# Shaping a nanobody interface on the Obg OCT domain

The target is the OCT domain of the GTPase Obg from *Thermobifida fusca*: PREIGEIPFQVIPLGNNVFRVIGDKPTRWVRQTDFSNDEAVGYLADRLNRLGIEEALAEAGATAGAEVHIGDEDNPVVFDWDP

The starting binder is a nanobody: QVQLVETGGGLVQPGGSLRLSCTASGFIVRYSWMYWVRQAPGKGLEWLSEISRNSGSTSYADSVKGRFTISRDNAKNTLYLQMNSLQPDDTAVYFCAKARLILGGGGRIEFYWGQGTQVTVSS

Predicted starting complex, target first:
Amino acid sequence: PREIGEIPFQVIPLGNNVFRVIGDKPTRWVRQTDFSNDEAVGYLADRLNRLGIEEALAEAGATAGAEVHIGDEDNPVVFDWDP
Amino acid sequence: QVQLVETGGGLVQPGGSLRLSCTASGFIVRYSWMYWVRQAPGKGLEWLSEISRNSGSTSYADSVKGRFTISRDNAKNTLYLQMNSLQPDDTAVYFCAKARLILGGGGRIEFYWGQGTQVTVSS
């Protein structure tokens, strides 16, 4: 049988150009990032891009300025998307 | 739309105390990295303090460590700066700031700023 854990993430539209990213890797990566460090944020953004997050946002209908929630549902890290 | 409004500034004598407030709208303070920054007359910006979104972990510039305390009230969506043992060198416009985390273009951090509140420490 196919491994379900091979799906790296899902993008769920929440309306009004707001999106939630669900996935083990994105969640762990935001938890591990020092958001007071600009270089670390750049590194995280690059990893998310290589994972396909920005492509998936576009496919889900996101436009510039989209609000993107990553991490725990009750305490997400919130990003603005500037493609 | 994100809005930050600072209040609580004023004139205080050396050795005195003030408590600044930053009332936020358009975002949830609990989810945000928040900062206090000041600008003395004719000087650049000095980043004074940071409070992290999750645990409320804090950090301070050496110039204010031990005298200033950053805190927040999540129920009121408000950030605070308690300033004790104020000296004339603390005279400045004080701003609160919110980190803006940007995906795309290689990722970066930008900031939303309040309008500032004047603090003057003078006899």
């Amino acid at each position: 049988p196919r491994e379900i854990g091979e799906i790296p993430f899902q993008v769920i539209p929440l309306g009004n150009n707001v999106f939630r990213v669900i996935g083990d890797k994105p969640t762990r990566w935001v938890r591990q990032t020092d958001f007071s460090n600009d270089e670390a944020v750049g590194y995280l953004a690059d990893r998310l891009n290589r994972l396909g997050i920005e492509e998936a946002l576009a496919e889900a209908g996101a436009t510039a300025g989209a609000e993107v929630h990553i991490g725990d549902e009750d305490n997400p890290v919130v990003f603005d998307w500037d493609p | 739309q994100v809005q930050l409004v600072e209040t609580g500034g004023g004139l205080v004598q050396p050795g005195g105390s003030l408590r600044l407030s930053c009332t936020a709208s358009g975002f949830i303070v609990r989810y945000s990295w928040m900062y206090w920054v000041r600008q003395a007359p004719g000087k650049g910006l000095e980043w004074l303090s940071e409070i992290s979104r999750n645990s409320g972990s804090t950090s301070y510039a050496d110039s204010v460590k031990g005298r200033f305390t950053i805190s927040r009230d999540n129920a009121k969506n408000t950030l605070y700066l308690q300033m004790n043992s104020l000296q004339p060198d603390d005279t400045a416009v004080y701003f609160c700031a919110k980190a803006r985390l940007i995906l795309g273009g290689g990722g970066r951090i930008e900031f939303y700023w309040g309008q500032g509140t004047q603090v003057t420490v003078s006899s």

The site combines the target's Phe35 and a neighboring helix, a loop around Asn75, and a strand leading to the acidic Asp80 and Asp82. Numbering is sequential along each chain, without an antibody scheme. All structures and outcomes here are computed, with no lab measurement. Each trial mutates the parent sequence, meaning the best design so far.

## The rim of the interface

According to the prediction, the Glu50Ser/Gly106Met variant binds far worse than the parent sequence. Glu50 in CDR2 grazes target Ser36, and Gly106 in CDR3 grazes target Gly42 and Ala45. Neither replacement holds a contact, and binder Asn54 loses its hydrogen bond to target Asn75. These small changes hardly explain so large a drop.

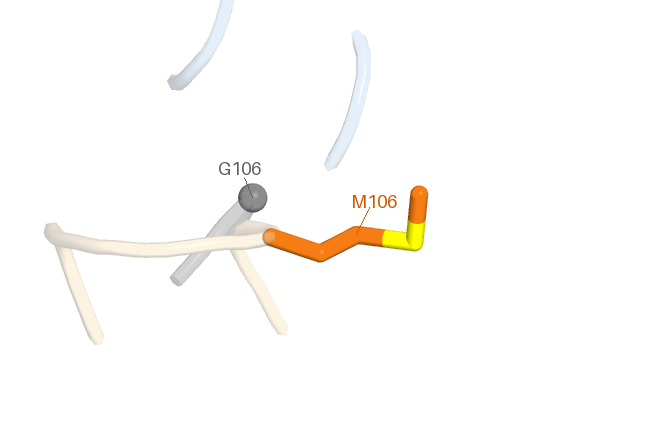
Gly106Met, with the old side chain gray and the new one orange; target residues, blue in close-ups, are too distant to appear here. Here and below, any dashes link polar atoms that lie close in one sampled model; the discussion ignores those that don't recur across predictions.

Glu50Asn with Gly104Met sharply weakens predicted affinity. Binder Gly104 originally brushes target Glu54, Trp81 and Asp82, but the variant cannot be placed reliably, so its contacts are unknown.

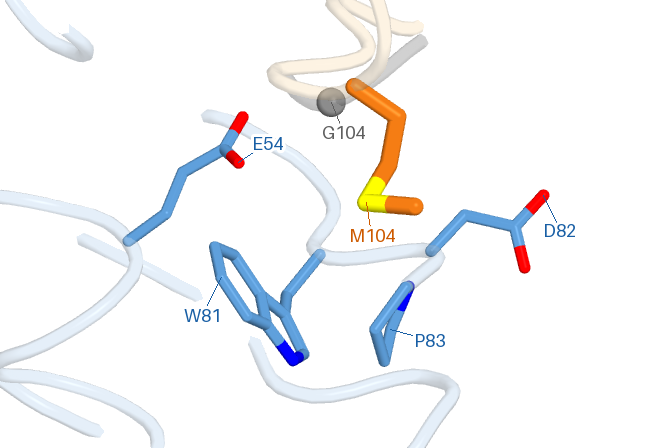
Gly104Met with target Glu54, Trp81, Asp82 and Pro83.

## The target's Asn75 loop

Engineered into the parent sequence, Tyr31Trp and Gly105Ser tighten modelled binding. In CDR1, Trp31 keeps tyrosine's hydrogen bond to the target's Asp74 backbone and its contact with Pro76, while the larger ring also reaches His69, Asn75 and Val78. Ser105 adds a hydrogen bond to the backbone of target Asp82. Either gain could matter, and both mutations carry forward.

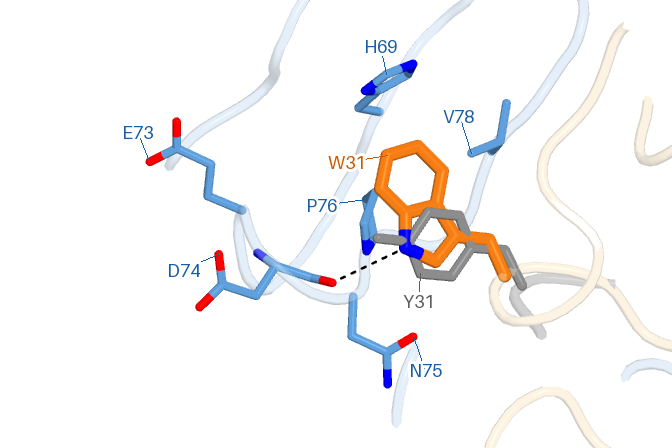
Tyr31Trp with target His69, Asp74, Asn75, Pro76 and Val78.

The Arg53Leu/Ser105Arg variant is predicted to bind far worse than the parent sequence. Arg53 in CDR2 hydrogen-bonds to target Asn75 and Pro76. Leucine has no side-chain donors and keeps only the packing against target Val77, while binder Trp31 slips off target His69 and Val78. Arg105 trades a hydrogen bond for a salt bridge to target Asp82 and contact with Pro83, apparently too little compensation.

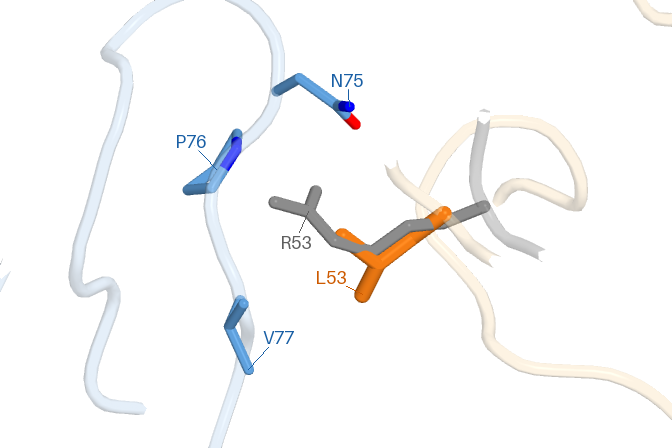
Arg53Leu with target Asn75, Pro76 and Val77.

Trp31Asn with Arg53Pro greatly weakens computed affinity. Asn31 only skims target Pro76, and Pro53 only skims target Asn75. The likely cost is the packing and hydrogen bonding that both larger residues supply to this loop.

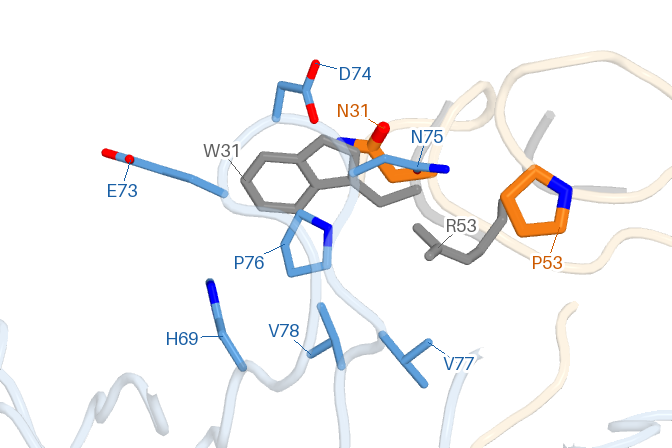
Trp31Asn and Arg53Pro with target His69 and Glu73 through Val78.

Placed in the parent sequence, Arg53Ile and Gly104Pro severely loosen predicted binding. No dependable model of the complex emerges. Isoleucine cannot supply arginine's hydrogen bonds, and proline restricts a flexible backbone, but both explanations are conjecture.

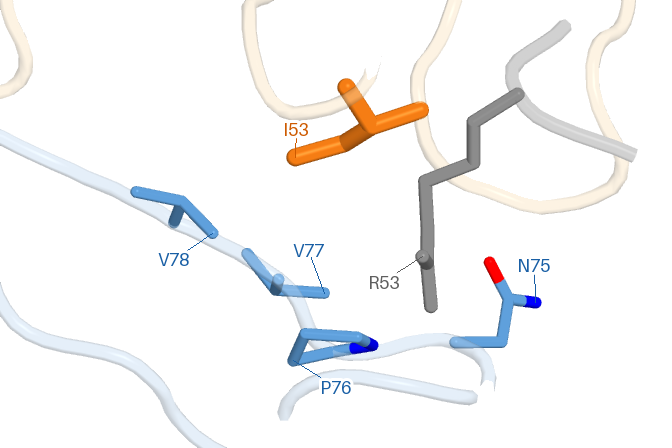
Arg53Ile with target Asn75 through Val78.

## The target's Asp80 strand and Phe35 patch

By the prediction, the Arg100Ser/Ile102Leu variant binds worse than the parent sequence. In CDR3, Arg100 lies against target Asp80 and forms a salt bridge with it, whereas serine scarcely reaches it. Leu102 gains packing on that aspartate, which probably cannot replace the charge pairing.

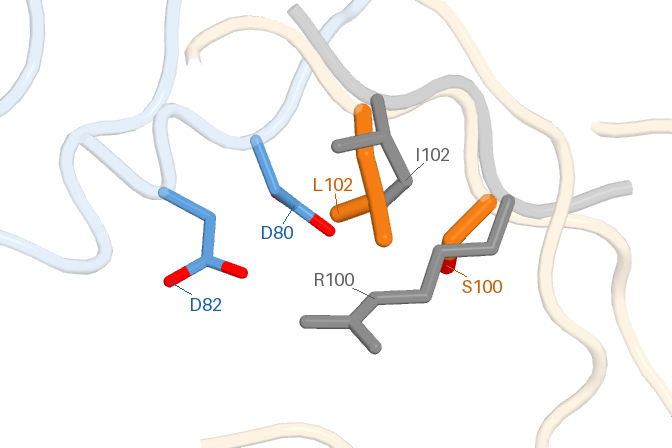
Arg100Ser and Ile102Leu with target Asp80 and Asp82.

Leu101Arg with Gly107Met strongly reduces expected affinity. Arg101 retains leucine's contacts with target Phe35, Phe79 and Asp80 and adds Val77, while Met107 settles against target Val41, Leu44, Ala45 and Phe79. However, binder Arg30, Trp31 and Trp33 each lose a contact. A charge in a hydrophobic patch, or extra bulk that shifts CDR1, may outweigh the new packing.

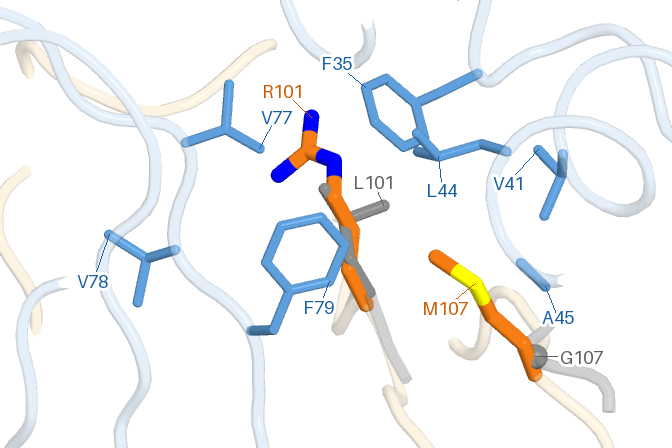
Leu101Arg and Gly107Met with target Phe35, Val41, Leu44, Ala45 and Phe79.

Introduced into the parent sequence, Ser52Phe and Ala99Glu tighten predicted binding. Binder position 52 has no lasting target contact before or after, and Glu99 gains only a glancing one with target Phe35. The contacts do not explain the improvement. Both mutations carry forward.

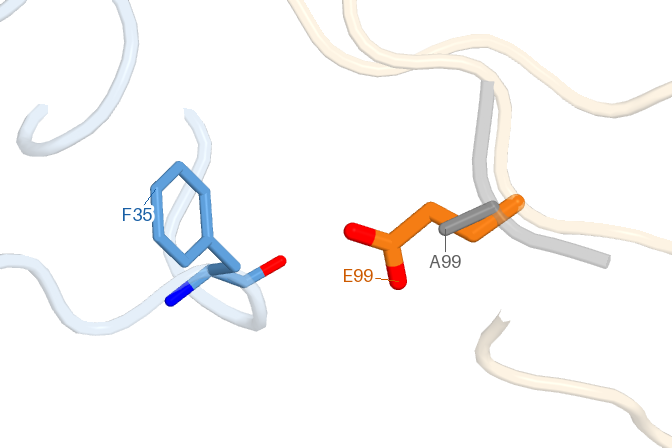
Ala99Glu with target Phe35.

The Ser105Gly/Ile109Asn variant is computed to bind worse than the parent sequence. Glycine gives up serine's hydrogen bonds to the backbone of target Asp82 and Pro83. Asn109 hydrogen-bonds to target Asp38 but loses isoleucine's packing across Ser36, Asn37, Asp38 and Val41. Either loss could loosen CDR3.

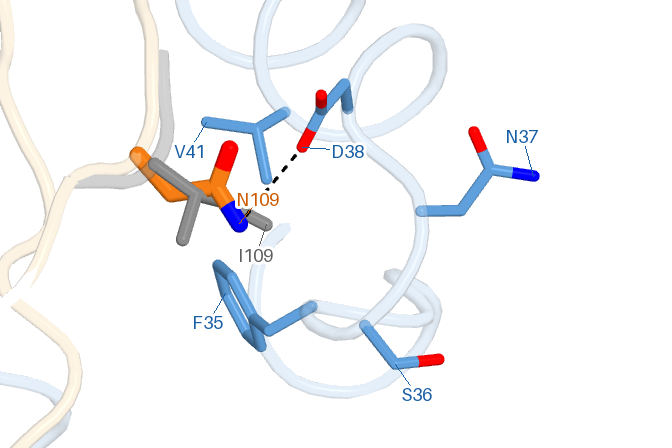
Ile109Asn with target Phe35 through Asp38 and Val41.

## Around target Asn75

Asn54Leu with Ser55Asp improves predicted affinity. In CDR2, Leu54 packs against target Asn75 in place of a hydrogen bond, while position 55 stays out of steady contact. Binder Arg30 moves its hydrogen bond from target Asp74 to Asn75, binder Arg53 loses one of its bonds to Asn75, and Trp31 leaves target His69. The rearrangement may suit the loop better, though Asp55 could contribute indirectly. Both mutations are kept.

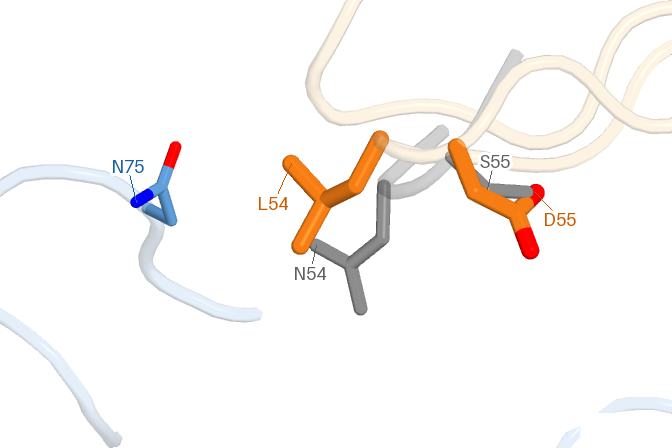
Asn54Leu and Ser55Asp with target Asn75.

Built into the parent sequence, Arg30Leu and the reversion Leu54Asn loosen modelled binding. Binder Asn54 and Arg53 recover their hydrogen bonds to target Asn75, but Arg30's bond and Leu54's packing disappear. Restoring polar contacts is apparently not enough to offset those losses.

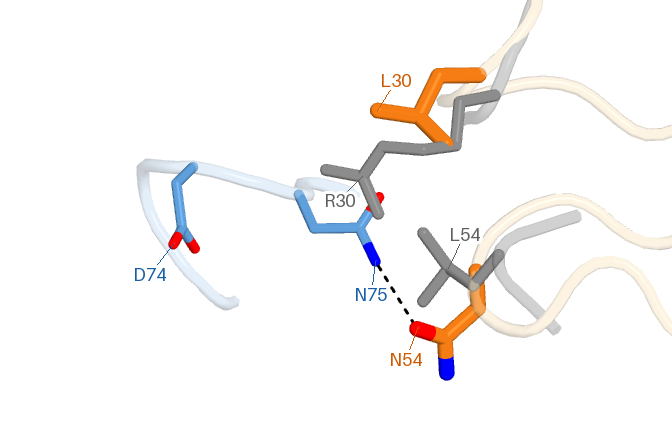
Arg30Leu and Leu54Asn with target Asp74 and Asn75.

## CDR3 and the target's Phe79 to Pro83 stretch

According to the prediction, the Gly26Arg/Ser105Asn variant binds about as well as the parent sequence. Position 26 loses a faint contact with target Glu67, and binder Leu103 loses target Val68. Asn105 hydrogen-bonds to the backbone of target Asp82 and Pro83, suggesting that another small polar residue can serve here. Neither mutation is kept.

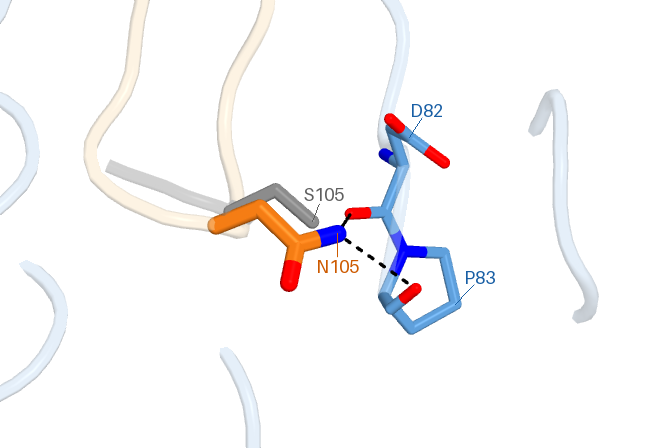
Ser105Asn with target Asp82 and Pro83.

Leu101Trp with Ile109Pro greatly lowers computed affinity. The variant's placement is too uncertain to read contacts from. Tryptophan may overfill leucine's space beside target Phe35 and Phe79, and proline may disrupt the backbone hydrogen bond to target Asp38.

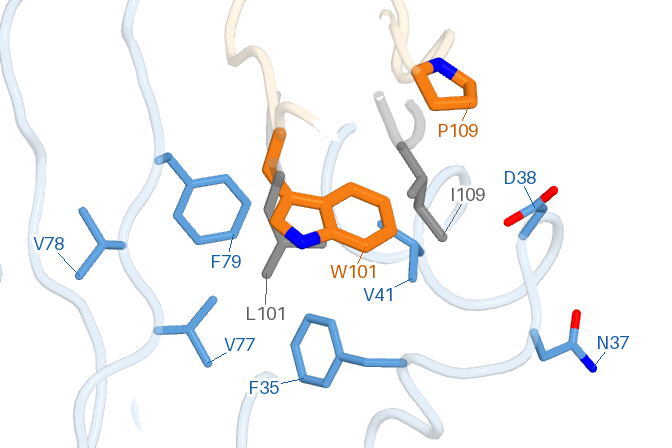
Leu101Trp and Ile109Pro with target Phe35, Asp38, Val41 and Phe79.

Added to the parent sequence, Leu103Ile and Gly104His loosen predicted binding. Isoleucine, which branches nearer the backbone, keeps target Val68, Phe79 and Trp81 but loses Ala45, Leu48 and the backbone pairing with Asp82. His104 gains a hydrogen bond to target Glu54 and some packing. Target Asp82 acquires a salt bridge from binder Arg100 while losing links to Ser105 and Arg108. A poorer hydrophobic fit or a displaced loop could be responsible.

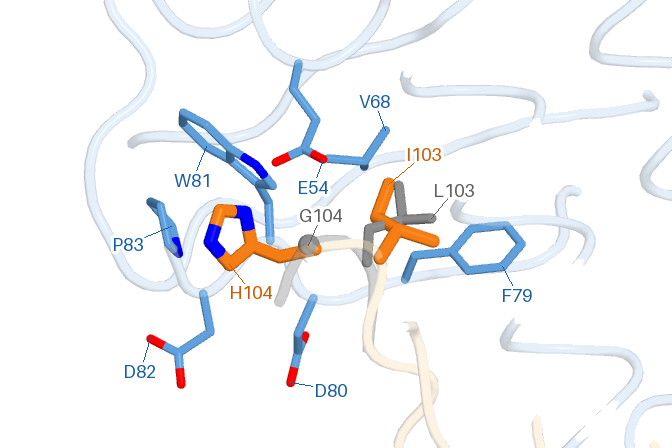
Leu103Ile and Gly104His with target Glu54, Val68 and Phe79 through Pro83.

## The target's Asn75 and Asp38 flanks

The Arg30Leu/Arg53Thr variant is predicted to bind far worse than the parent sequence. Leu30 merely brushes target Asn75, and Thr53 makes no stable contact. CDR1 rearranges against the target, but its new contacts seem unable to replace the hydrogen bonds of both arginines.

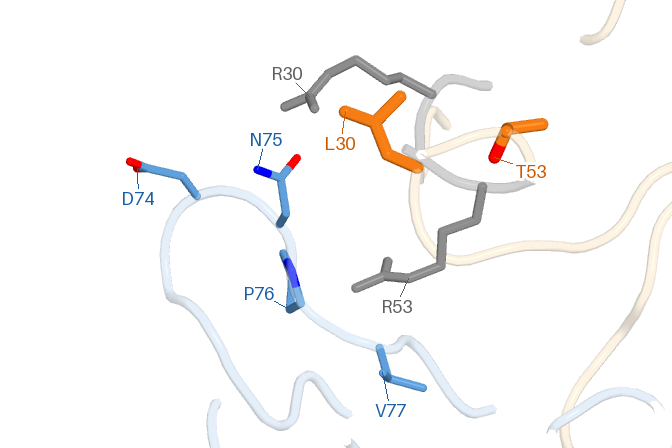
Arg30Leu and Arg53Thr with target Asp74 through Val77.

Trp33Phe with Ile109Pro sharply weakens expected affinity. Phe33 still rests on target Phe35. Pro109 touches target Asp38 but, lacking an amide hydrogen, cannot donate a backbone bond to it, and packing against target Ser36 and Val41 disappears. Binder Glu99 also nears the like-charged Asp38, and binder Arg108 loses its salt bridge. The contacts point toward proline, although no trial isolates it.

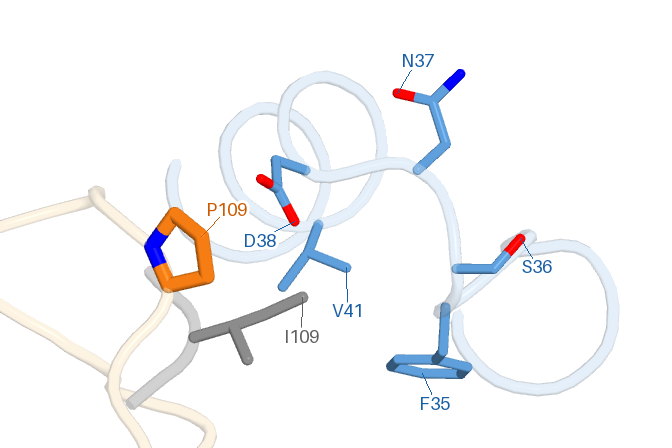
Ile109Pro with target Phe35 through Asp38 and Val41.

## The interface as a whole

The best design carries Tyr31Trp, Ser52Phe, Asn54Leu, Ser55Asp, Ala99Glu and Gly105Ser. Its interface is confidently modelled, and it is predicted to bind far better than the starting nanobody.

Its sequence is: QVQLVETGGGLVQPGGSLRLSCTASGFIVRWSWMYWVRQAPGKGLEWLSEIFRLDGSTSYADSVKGRFTISRDNAKNTLYLQMNSLQPDDTAVYFCAKERLILGSGGRIEFYWGQGTQVTVSS

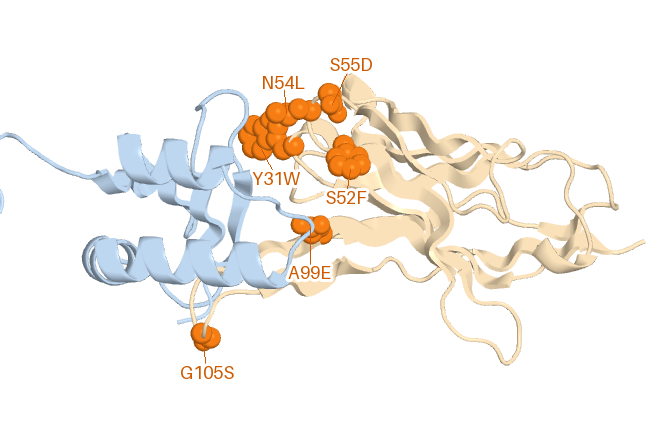
The final complex, with the target pale blue, the binder pale orange and the side chains that differ from the start as orange spheres.

Because the mutations come in pairs, preferences at single positions are inferences. The predictions favor a CDR3 whose backbone pairs with target Asp80 and Asp82, with Leu101 and Leu103 filling the hydrophobic surface around target Phe79 and Ile109 covering target Asp38 and Val41. Binder Arg100 and Arg108 supply complementary charge, and a small polar residue suits position 105.

At the target's Asn75 loop, they favor a broad aromatic ring at binder position 31, hydrogen-bonding arginines at 30 and especially 53, and leucine at 54. They argue against replacing the binder's Arg53 or Glu50, putting charge or bulk at 101, placing proline at 109, and enlarging the glycines at 104, 106 and 107.